Engineer: The target is a NIPSNAP domain-containing protein from an unclassified Deinococcus.

Target sequence: MIVVRNIFQLHFGKAKEALPLLKEMAALSPEGSARILADVTGSFYTMVLEITVADMADLETQYRAEVGNPAWSPLYARFTPLVLAGSREIFRIVD

Starting nanobody, numbered sequentially: DVQLVESGGGSVQAGGSLRLSCAASGRTSGIDLMAWFRQAPGKEREFVVAIVTINRIPSYADSVKGRFTISVDNAKDTVYLQMNSLKPEDTAVYYCAAVRGFFGGSSFRPYWGLGTQVTVSS

Folding the sequences together gives this model.
Amino acid sequence: MIVVRNIFQLHFGKAKEALPLLKEMAALSPEGSARILADVTGSFYTMVLEITVADMADLETQYRAEVGNPAWSPLYARFTPLVLAGSREIFRIVD
Amino acid sequence: DVQLVESGGGSVQAGGSLRLSCAASGRTSGIDLMAWFRQAPGKEREFVVAIVTINRIPSYADSVKGRFTISVDNAKDTVYLQMNSLKPEDTAVYYCAAVRGFFGGSSFRPYWGLGTQVTVSS
């Protein structure tokens, strides 16, 4: 299993607008596979979409399925202008 | 990096048509999505339409459904917006946007064109 963290630094003051869009995008993932984190400390206006999948191949398969959903592109198109910068971190779950 | 150039704006009477173009150049690989936004004077920029680059599935804002059609010419890295049955409320600067990110990088922030003016008179 791997955990994918999509880390979004939002433009100042954009969290209220961004959060509903990110929630709708997370809802396109399989039930229980996604969660949203926000900063408690560190850089203000940080949101993380964390997704758990089996491996890198399943990540690509899930991405292709998500972009095939017609609900995805309007959410993504409205969300990304609110992002100042982003990064992705991928971790293996160690049981 | 990526440069976006809009064209095809102009003035038209209500009920008329215009076709906008957005030509992408530079490092265009890894662009996941192309979109059109518009901004009227004194208003916030609003979403018009997006198209996913790998499967060509478009999604339209409710205000333009049935009147606007997006298409892609991959050979020219160009996106078109056919605007029919134009209304005075469609008057705005139209901006093309491109997003590189999901498998082409992890920036997630859009590239913007400079915009093209569309004016619809009643």

Analyst: Every structure and outcome here comes from computational prediction, not from measurement.

Engineer: The first trial is S59Y in the binder's CDR2. The serine hydrogen-bonds to target S73 and the backbone of P70, and rests against P74. Does the substitution weaken the interaction?

Analyst: Yes, the predicted interaction is far weaker. The binder can no longer be placed reliably, perhaps because a tyrosine ring has no room so close to the target's helix.

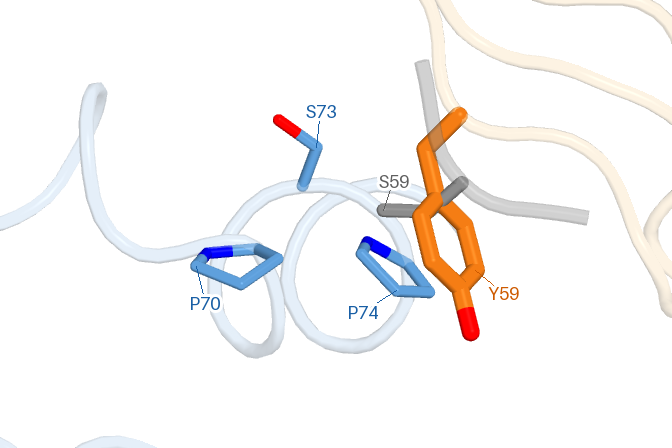
S59Y beside target P70, S73 and P74, with the old side chain gray, the new one orange and target residues blue. Here and below, any dashes link polar atoms that lie close in one sampled model; the text goes by what most predictions agree on, which may be fewer bonds.

Engineer: In CDR3, binder S107 only grazes target G86. Will the target be bound less tightly after S107A?

Analyst: No, about equally tightly in the prediction. Alanine grazes G86 too, so the hydroxyl seems dispensable. The starting design remains the baseline.

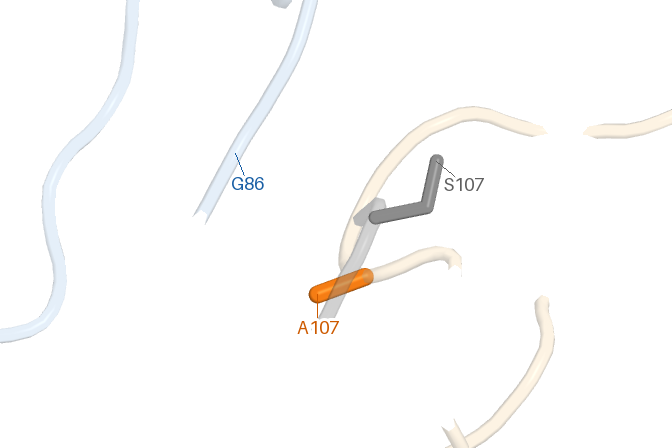
S107A beside target G86.

Engineer: Is S59A, at the serine that meets target P70, S73 and P74, likely to gain or lose affinity?

Analyst: It is predicted to gain, and becomes the baseline. Alanine gives up the hydrogen bonds but keeps the contact with P74, while binder D32 gains a hydrogen bond to target Y76. A small nonpolar group may suit the proline ring better than a hydroxyl does.

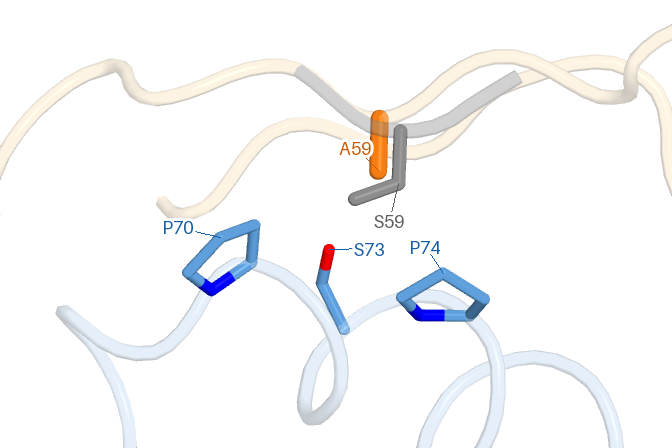
S59A beside target P70, S73 and P74.

Engineer: Binder F102 in CDR3 now lies against target N6, F8, G86, S87 and R88, with a backbone hydrogen bond to R88. What follows from F102Y?

Analyst: Decline, as modelled. Tyrosine keeps the backbone bond, but its ring moves to target Y63, W72 and Y76 and hydrogen-bonds to E66. The hydroxyl may draw it away from the strands toward a polar partner. The baseline stays.

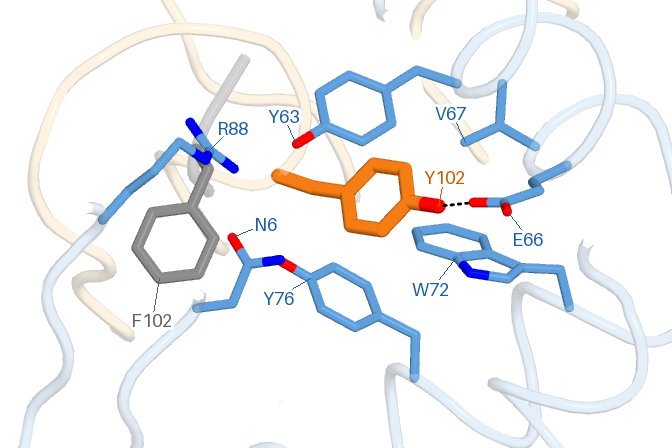
F102Y among target N6, Y63, E66, V67, W72, Y76 and R88.

Engineer: Next come V52I in CDR2 with F103N and S106D in CDR3. V52 touches target V67 and W72, F103 touches Y63, and S106 shares a backbone hydrogen bond with R88. What do they do to binding?

Analyst: They weaken predicted binding and are dropped. Isoleucine adds contact with target S73, but asparagine hardly reaches Y63 and aspartate loses the R88 bond. Binder F108 also loses its backbone bond to target G86. A loosened CDR3 is plausible, though no single substitution can be blamed.

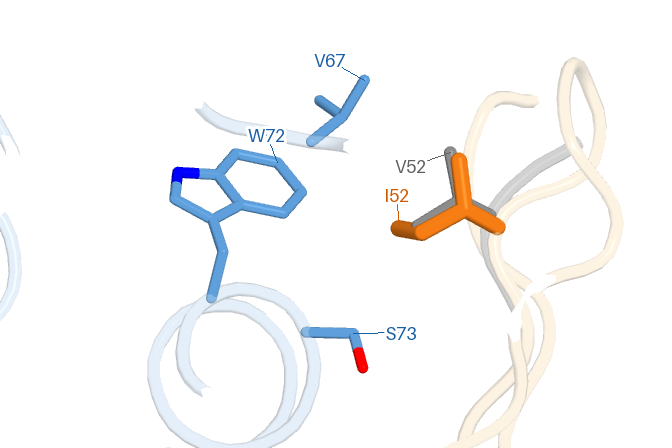
V52I beside target V67, W72 and S73.

Engineer: In CDR2, I54 touches target Y63 and V67, N55 hydrogen-bonds to the V67 backbone, and A59 touches P74. Is the binder improved by I54L, N55S and A59S together?

Analyst: It appears not; predicted binding worsens greatly. Leucine loses V67 and only brushes Y63, while S55 keeps the backbone bond and S59 regains its bond to S73. Undoing the helpful alanine probably contributes, but the other effects cannot be separated.

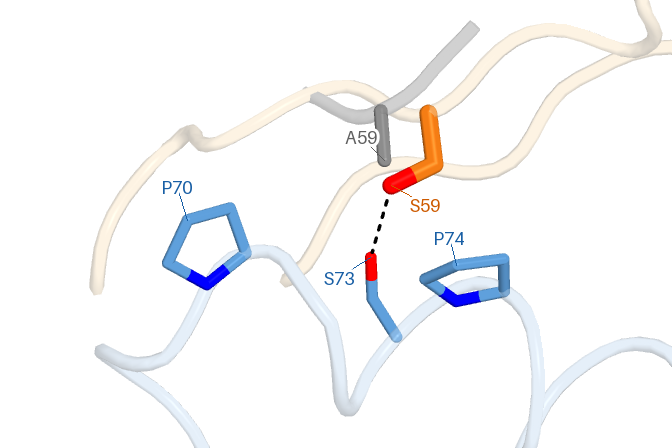
A59S beside target P70, S73 and P74.

Engineer: Binder R56, also in CDR2, has no lasting contact with the target. Does R56G weaken the interaction?

Analyst: No, the modelled interaction tightens, and R56G joins S59A in the baseline. Glycine makes no steady contact either. Elsewhere, binder L33 reaches target W72, F102 reaches V4, and the R100 backbone bonds to Y76, while D32 lets go of Y76. Glycine's flexibility might help the loop settle, but no direct contact explains the gain.

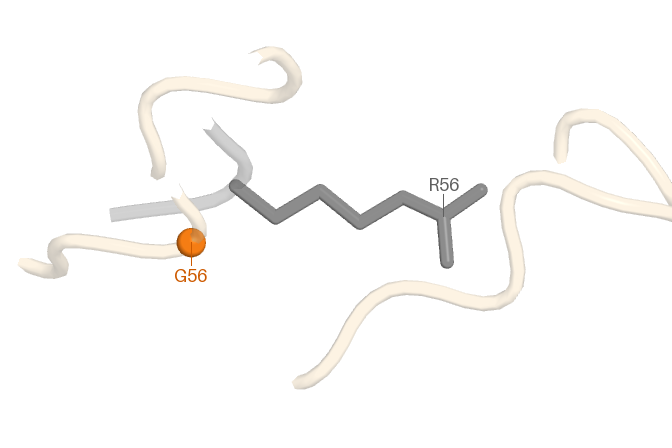
R56G, with no target residue near enough to be drawn.

Engineer: Binder F102 now sits against target V4, L59, Y63 and R88, its backbone hydrogen-bonded to Y63 and R88. Will the target be bound less tightly after F102S?

Analyst: Yes, far less tightly in the prediction. Serine trades those contacts for Y76, to which it hydrogen-bonds, and the binder shifts on the target. It is probably too small and polar to fill this largely hydrophobic pocket.

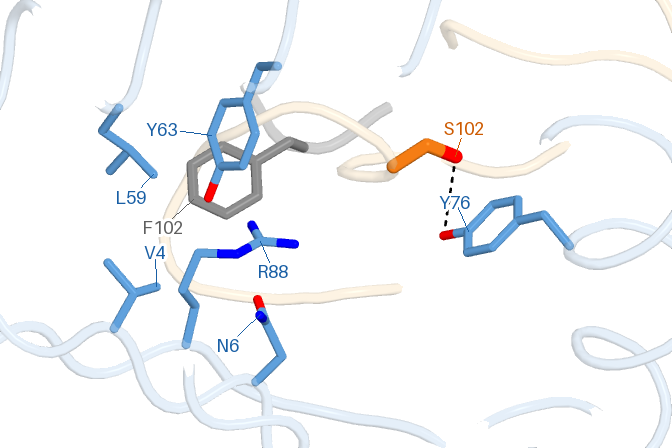
F102S among target V4, N6, L59, Y63, Y76 and R88.

Engineer: I57T in CDR2 comes with V99Q and F102L in CDR3. I57 touches target G68 and P70, V99 touches Y76 and T80, and F102 fills that pocket. Is affinity likely to rise or fall?

Analyst: It is predicted to fall. Threonine makes no stable contact, and leucine keeps most of the pocket but misses V4. Glutamine adds hydrogen bonds to target T80 and the A77 backbone, which may not repay the lost nonpolar contact. None is kept.

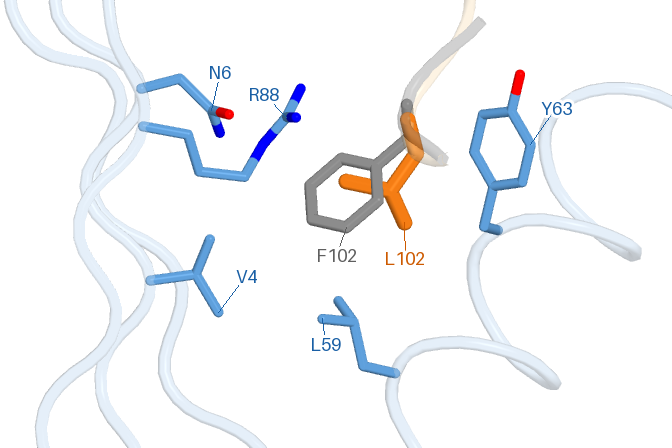
F102L among target V4, N6, L59, Y63 and R88.

Engineer: In this baseline, binder S106 rests against target S87. How would you sum up S106T?

Analyst: A steep predicted decline. Threonine forms a backbone hydrogen bond with target R88, but binder F102 loses V4 and its bond to Y63, and R100 loses its bond to Y76. Binder E44 also comes near the like-charged target E17. The extra methyl may nudge CDR3 out of position.

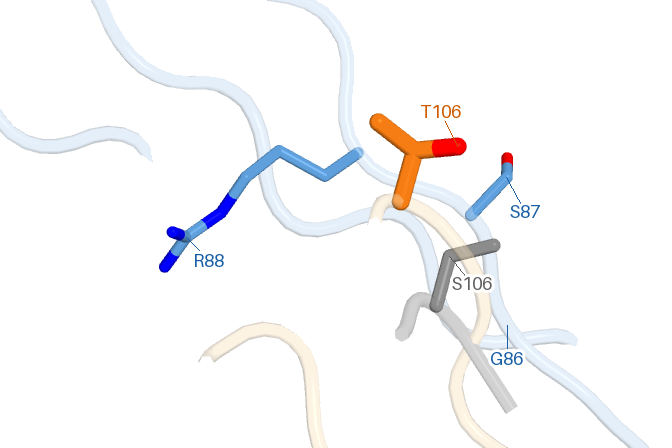
S106T beside target G86, S87 and R88.

Engineer: What does F102L alone do to binding, replacing the ring that meets target V4, L59, Y63 and R88?

Analyst: It weakens predicted binding greatly. Leucine still touches L59, Y63 and R88, but loses V4 and the backbone bond to Y63, and binder F103 leaves L59. In this baseline, the smaller side chain seems to hold the loop less well.

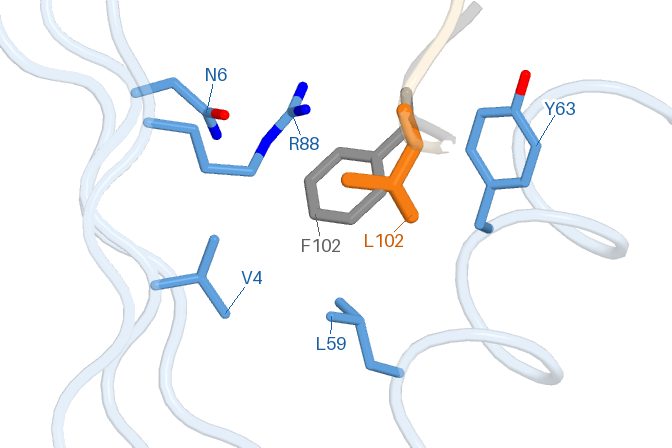
F102L alone among target V4, N6, L59, Y63 and R88.

Engineer: Binder A59 touches target P74, S106 touches S87, and P110 in CDR3 lies against T80 and P81. Is the binder improved by A59F, S106E and P110S?

Analyst: It appears not; the prediction is far worse and gives no trustworthy placement. A ring at 59 echoes S59Y, so crowding is a suspect, though the added charge or lost proline could also matter.

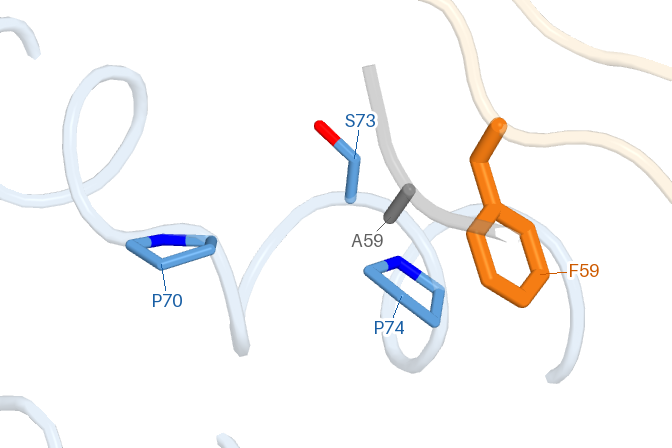
A59F beside target P70, S73 and P74.

Engineer: Does F102W, again in the pocket of target V4, L59, Y63 and R88, weaken the interaction?

Analyst: Yes, by a large predicted margin. Tryptophan lies against target M25, Y63, W72 and Y76 instead, keeping the backbone bond to R88 but not to Y63. It moves much as tyrosine does, suggesting that rings larger than phenylalanine's fit the original site poorly.

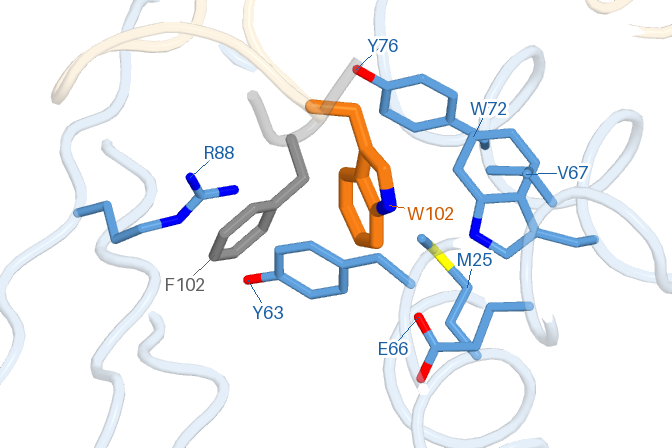
F102W among target M25, Y63, E66, V67, W72, Y76 and R88.

Engineer: Its CDR3 neighbor G101 makes only glancing contact with target Y63 and Y76. Will the target be bound less tightly after G101L?

Analyst: Yes, much less tightly as modelled. Leucine meets both tyrosines and its backbone bonds to target R88, but binder F102 loses V4 and its bond to Y63. Glycine probably allows the space or loop shape that its neighbor needs.

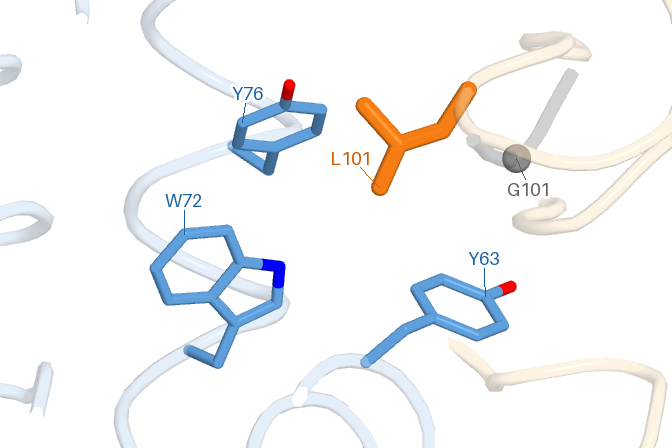
G101L beside target Y63, W72 and Y76.

Engineer: Now A50V in CDR2 comes with F102L and F103Y. A50 touches target S73, F102 occupies its pocket, and F103 touches L59, E60 and Y63. Is a gain or a loss of affinity likely?

Analyst: A gain is predicted, and all three enter the baseline. Valine spans target S73, P74 and A77. Leucine meets F8, Y63 and Y76 with both backbone bonds intact, and tyrosine lies against L59, Y63 and R88. Since F102L alone fares badly, its effect seems to depend on the accompanying substitutions.

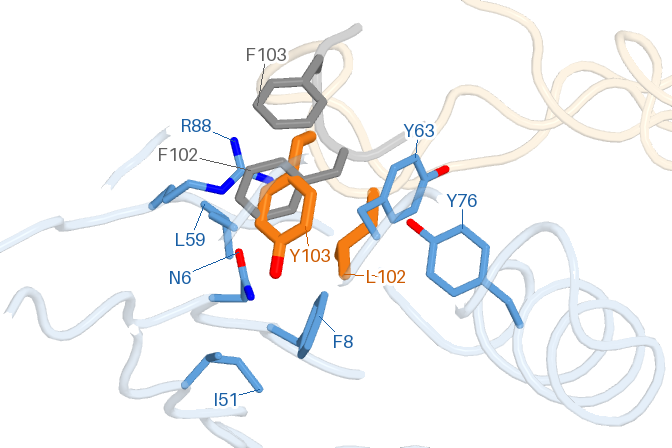
F102L and F103Y among target N6, F8, I51, L59, Y63, Y76 and R88.

Engineer: Y103F takes the hydroxyl off that binder tyrosine beside target L59, Y63 and R88. What is the consequence for binding?

Analyst: Essentially none in the prediction, so Y103 stays. Phenylalanine touches target E60 instead, and binder L102 picks up L59. The hydroxyl appears optional. This variant differs from the lone F102L variant only by A50V, which points to valine as what makes leucine workable, perhaps through fuller contact with the helix.

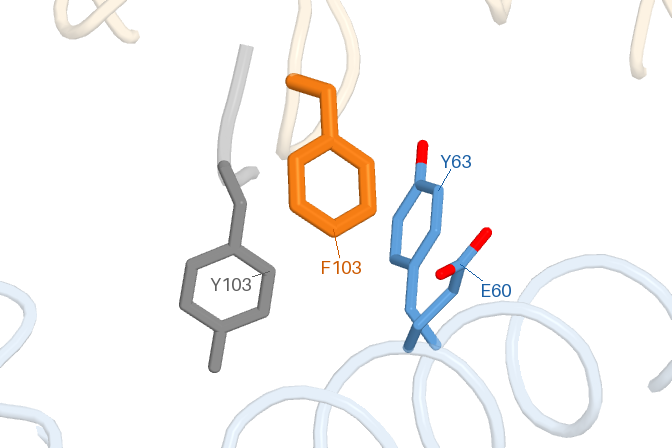
Y103F beside target E60 and Y63, with the old binder laid onto the new pose.

Engineer: What does Y103I do to binding, in place of the ring against target L59, Y63 and R88?

Analyst: It weakens predicted binding and is not kept. Isoleucine touches only Y63, and binder D32 and L102 both lose their hydrogen bonds to that tyrosine. A flat aromatic ring seems to suit this surface better than a branched chain.

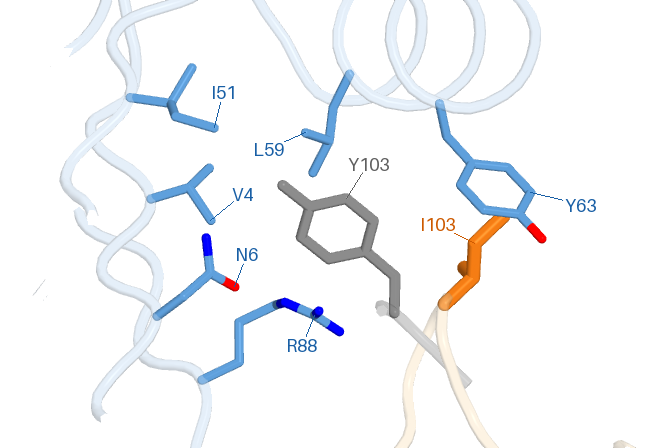
Y103I among target V4, N6, I51, L59, Y63 and R88.

Engineer: Binder S106 now just brushes target G86. Is the binder improved by S106E?

Analyst: It appears not; predicted binding worsens. Glutamate also just brushes G86, while binder Y103 loses target R88 and F108 loses V83. As with threonine and aspartate, something larger than serine may disturb the loop.

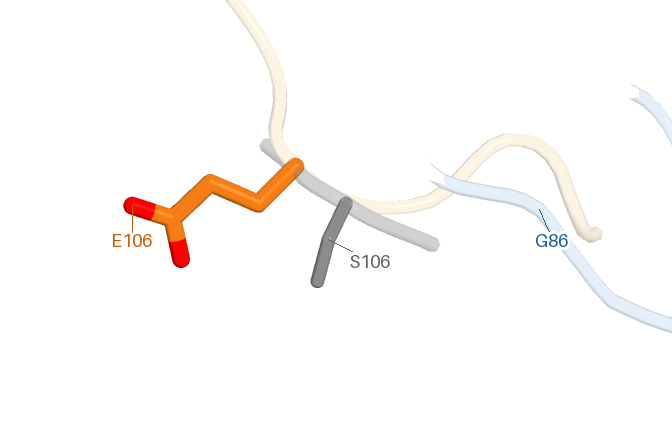
S106E beside target G86.

Engineer: Which design is best overall?

Analyst: The one carrying A50V, R56G, S59A, F102L and F103Y. It ranks far above the start in the predictions, with a confidently modelled interface.

Final sequence: DVQLVESGGGSVQAGGSLRLSCAASGRTSGIDLMAWFRQAPGKEREFVVVIVTINGIPAYADSVKGRFTISVDNAKDTVYLQMNSLKPEDTAVYYCAAVRGLYGGSSFRPYWGLGTQVTVSS

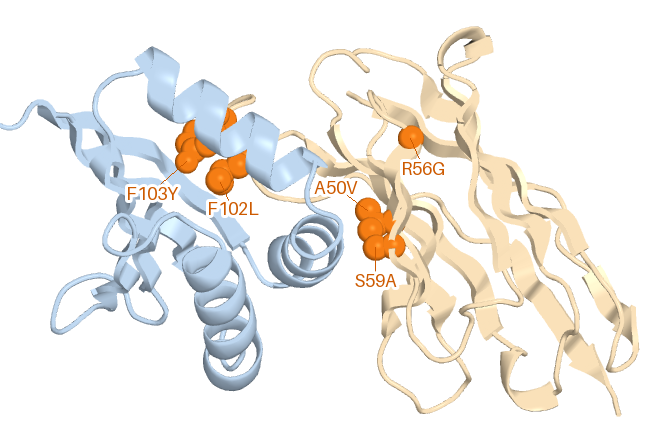
The whole final complex, target pale blue and binder pale orange, with side chains that differ from the start as orange spheres.

Engineer: What does this target want from a binder?

Analyst: The predictions favor mostly nonpolar cover of the target's helix from S73 to P81, supplied by binder L33, F47, V50, A59, V99, P110 and W112. Position 59 does best as alanine, 50 benefits from valine, and 56 prefers glycine to arginine.

Around target Y63 and R88, they favor a hydrogen bond from binder D32, an aromatic ring at 103, and a medium hydrophobic side chain at 102 whose backbone bonds to both. That means phenylalanine, or leucine when V50 is present. Binder F108 covers target F8, V83 and G86 alongside.

They disfavor rings at binder 59, serine, tyrosine or tryptophan at 102, and added bulk at G101 or S106. New hydrogen bonds are a poor bargain in these predictions when they come with lost packing.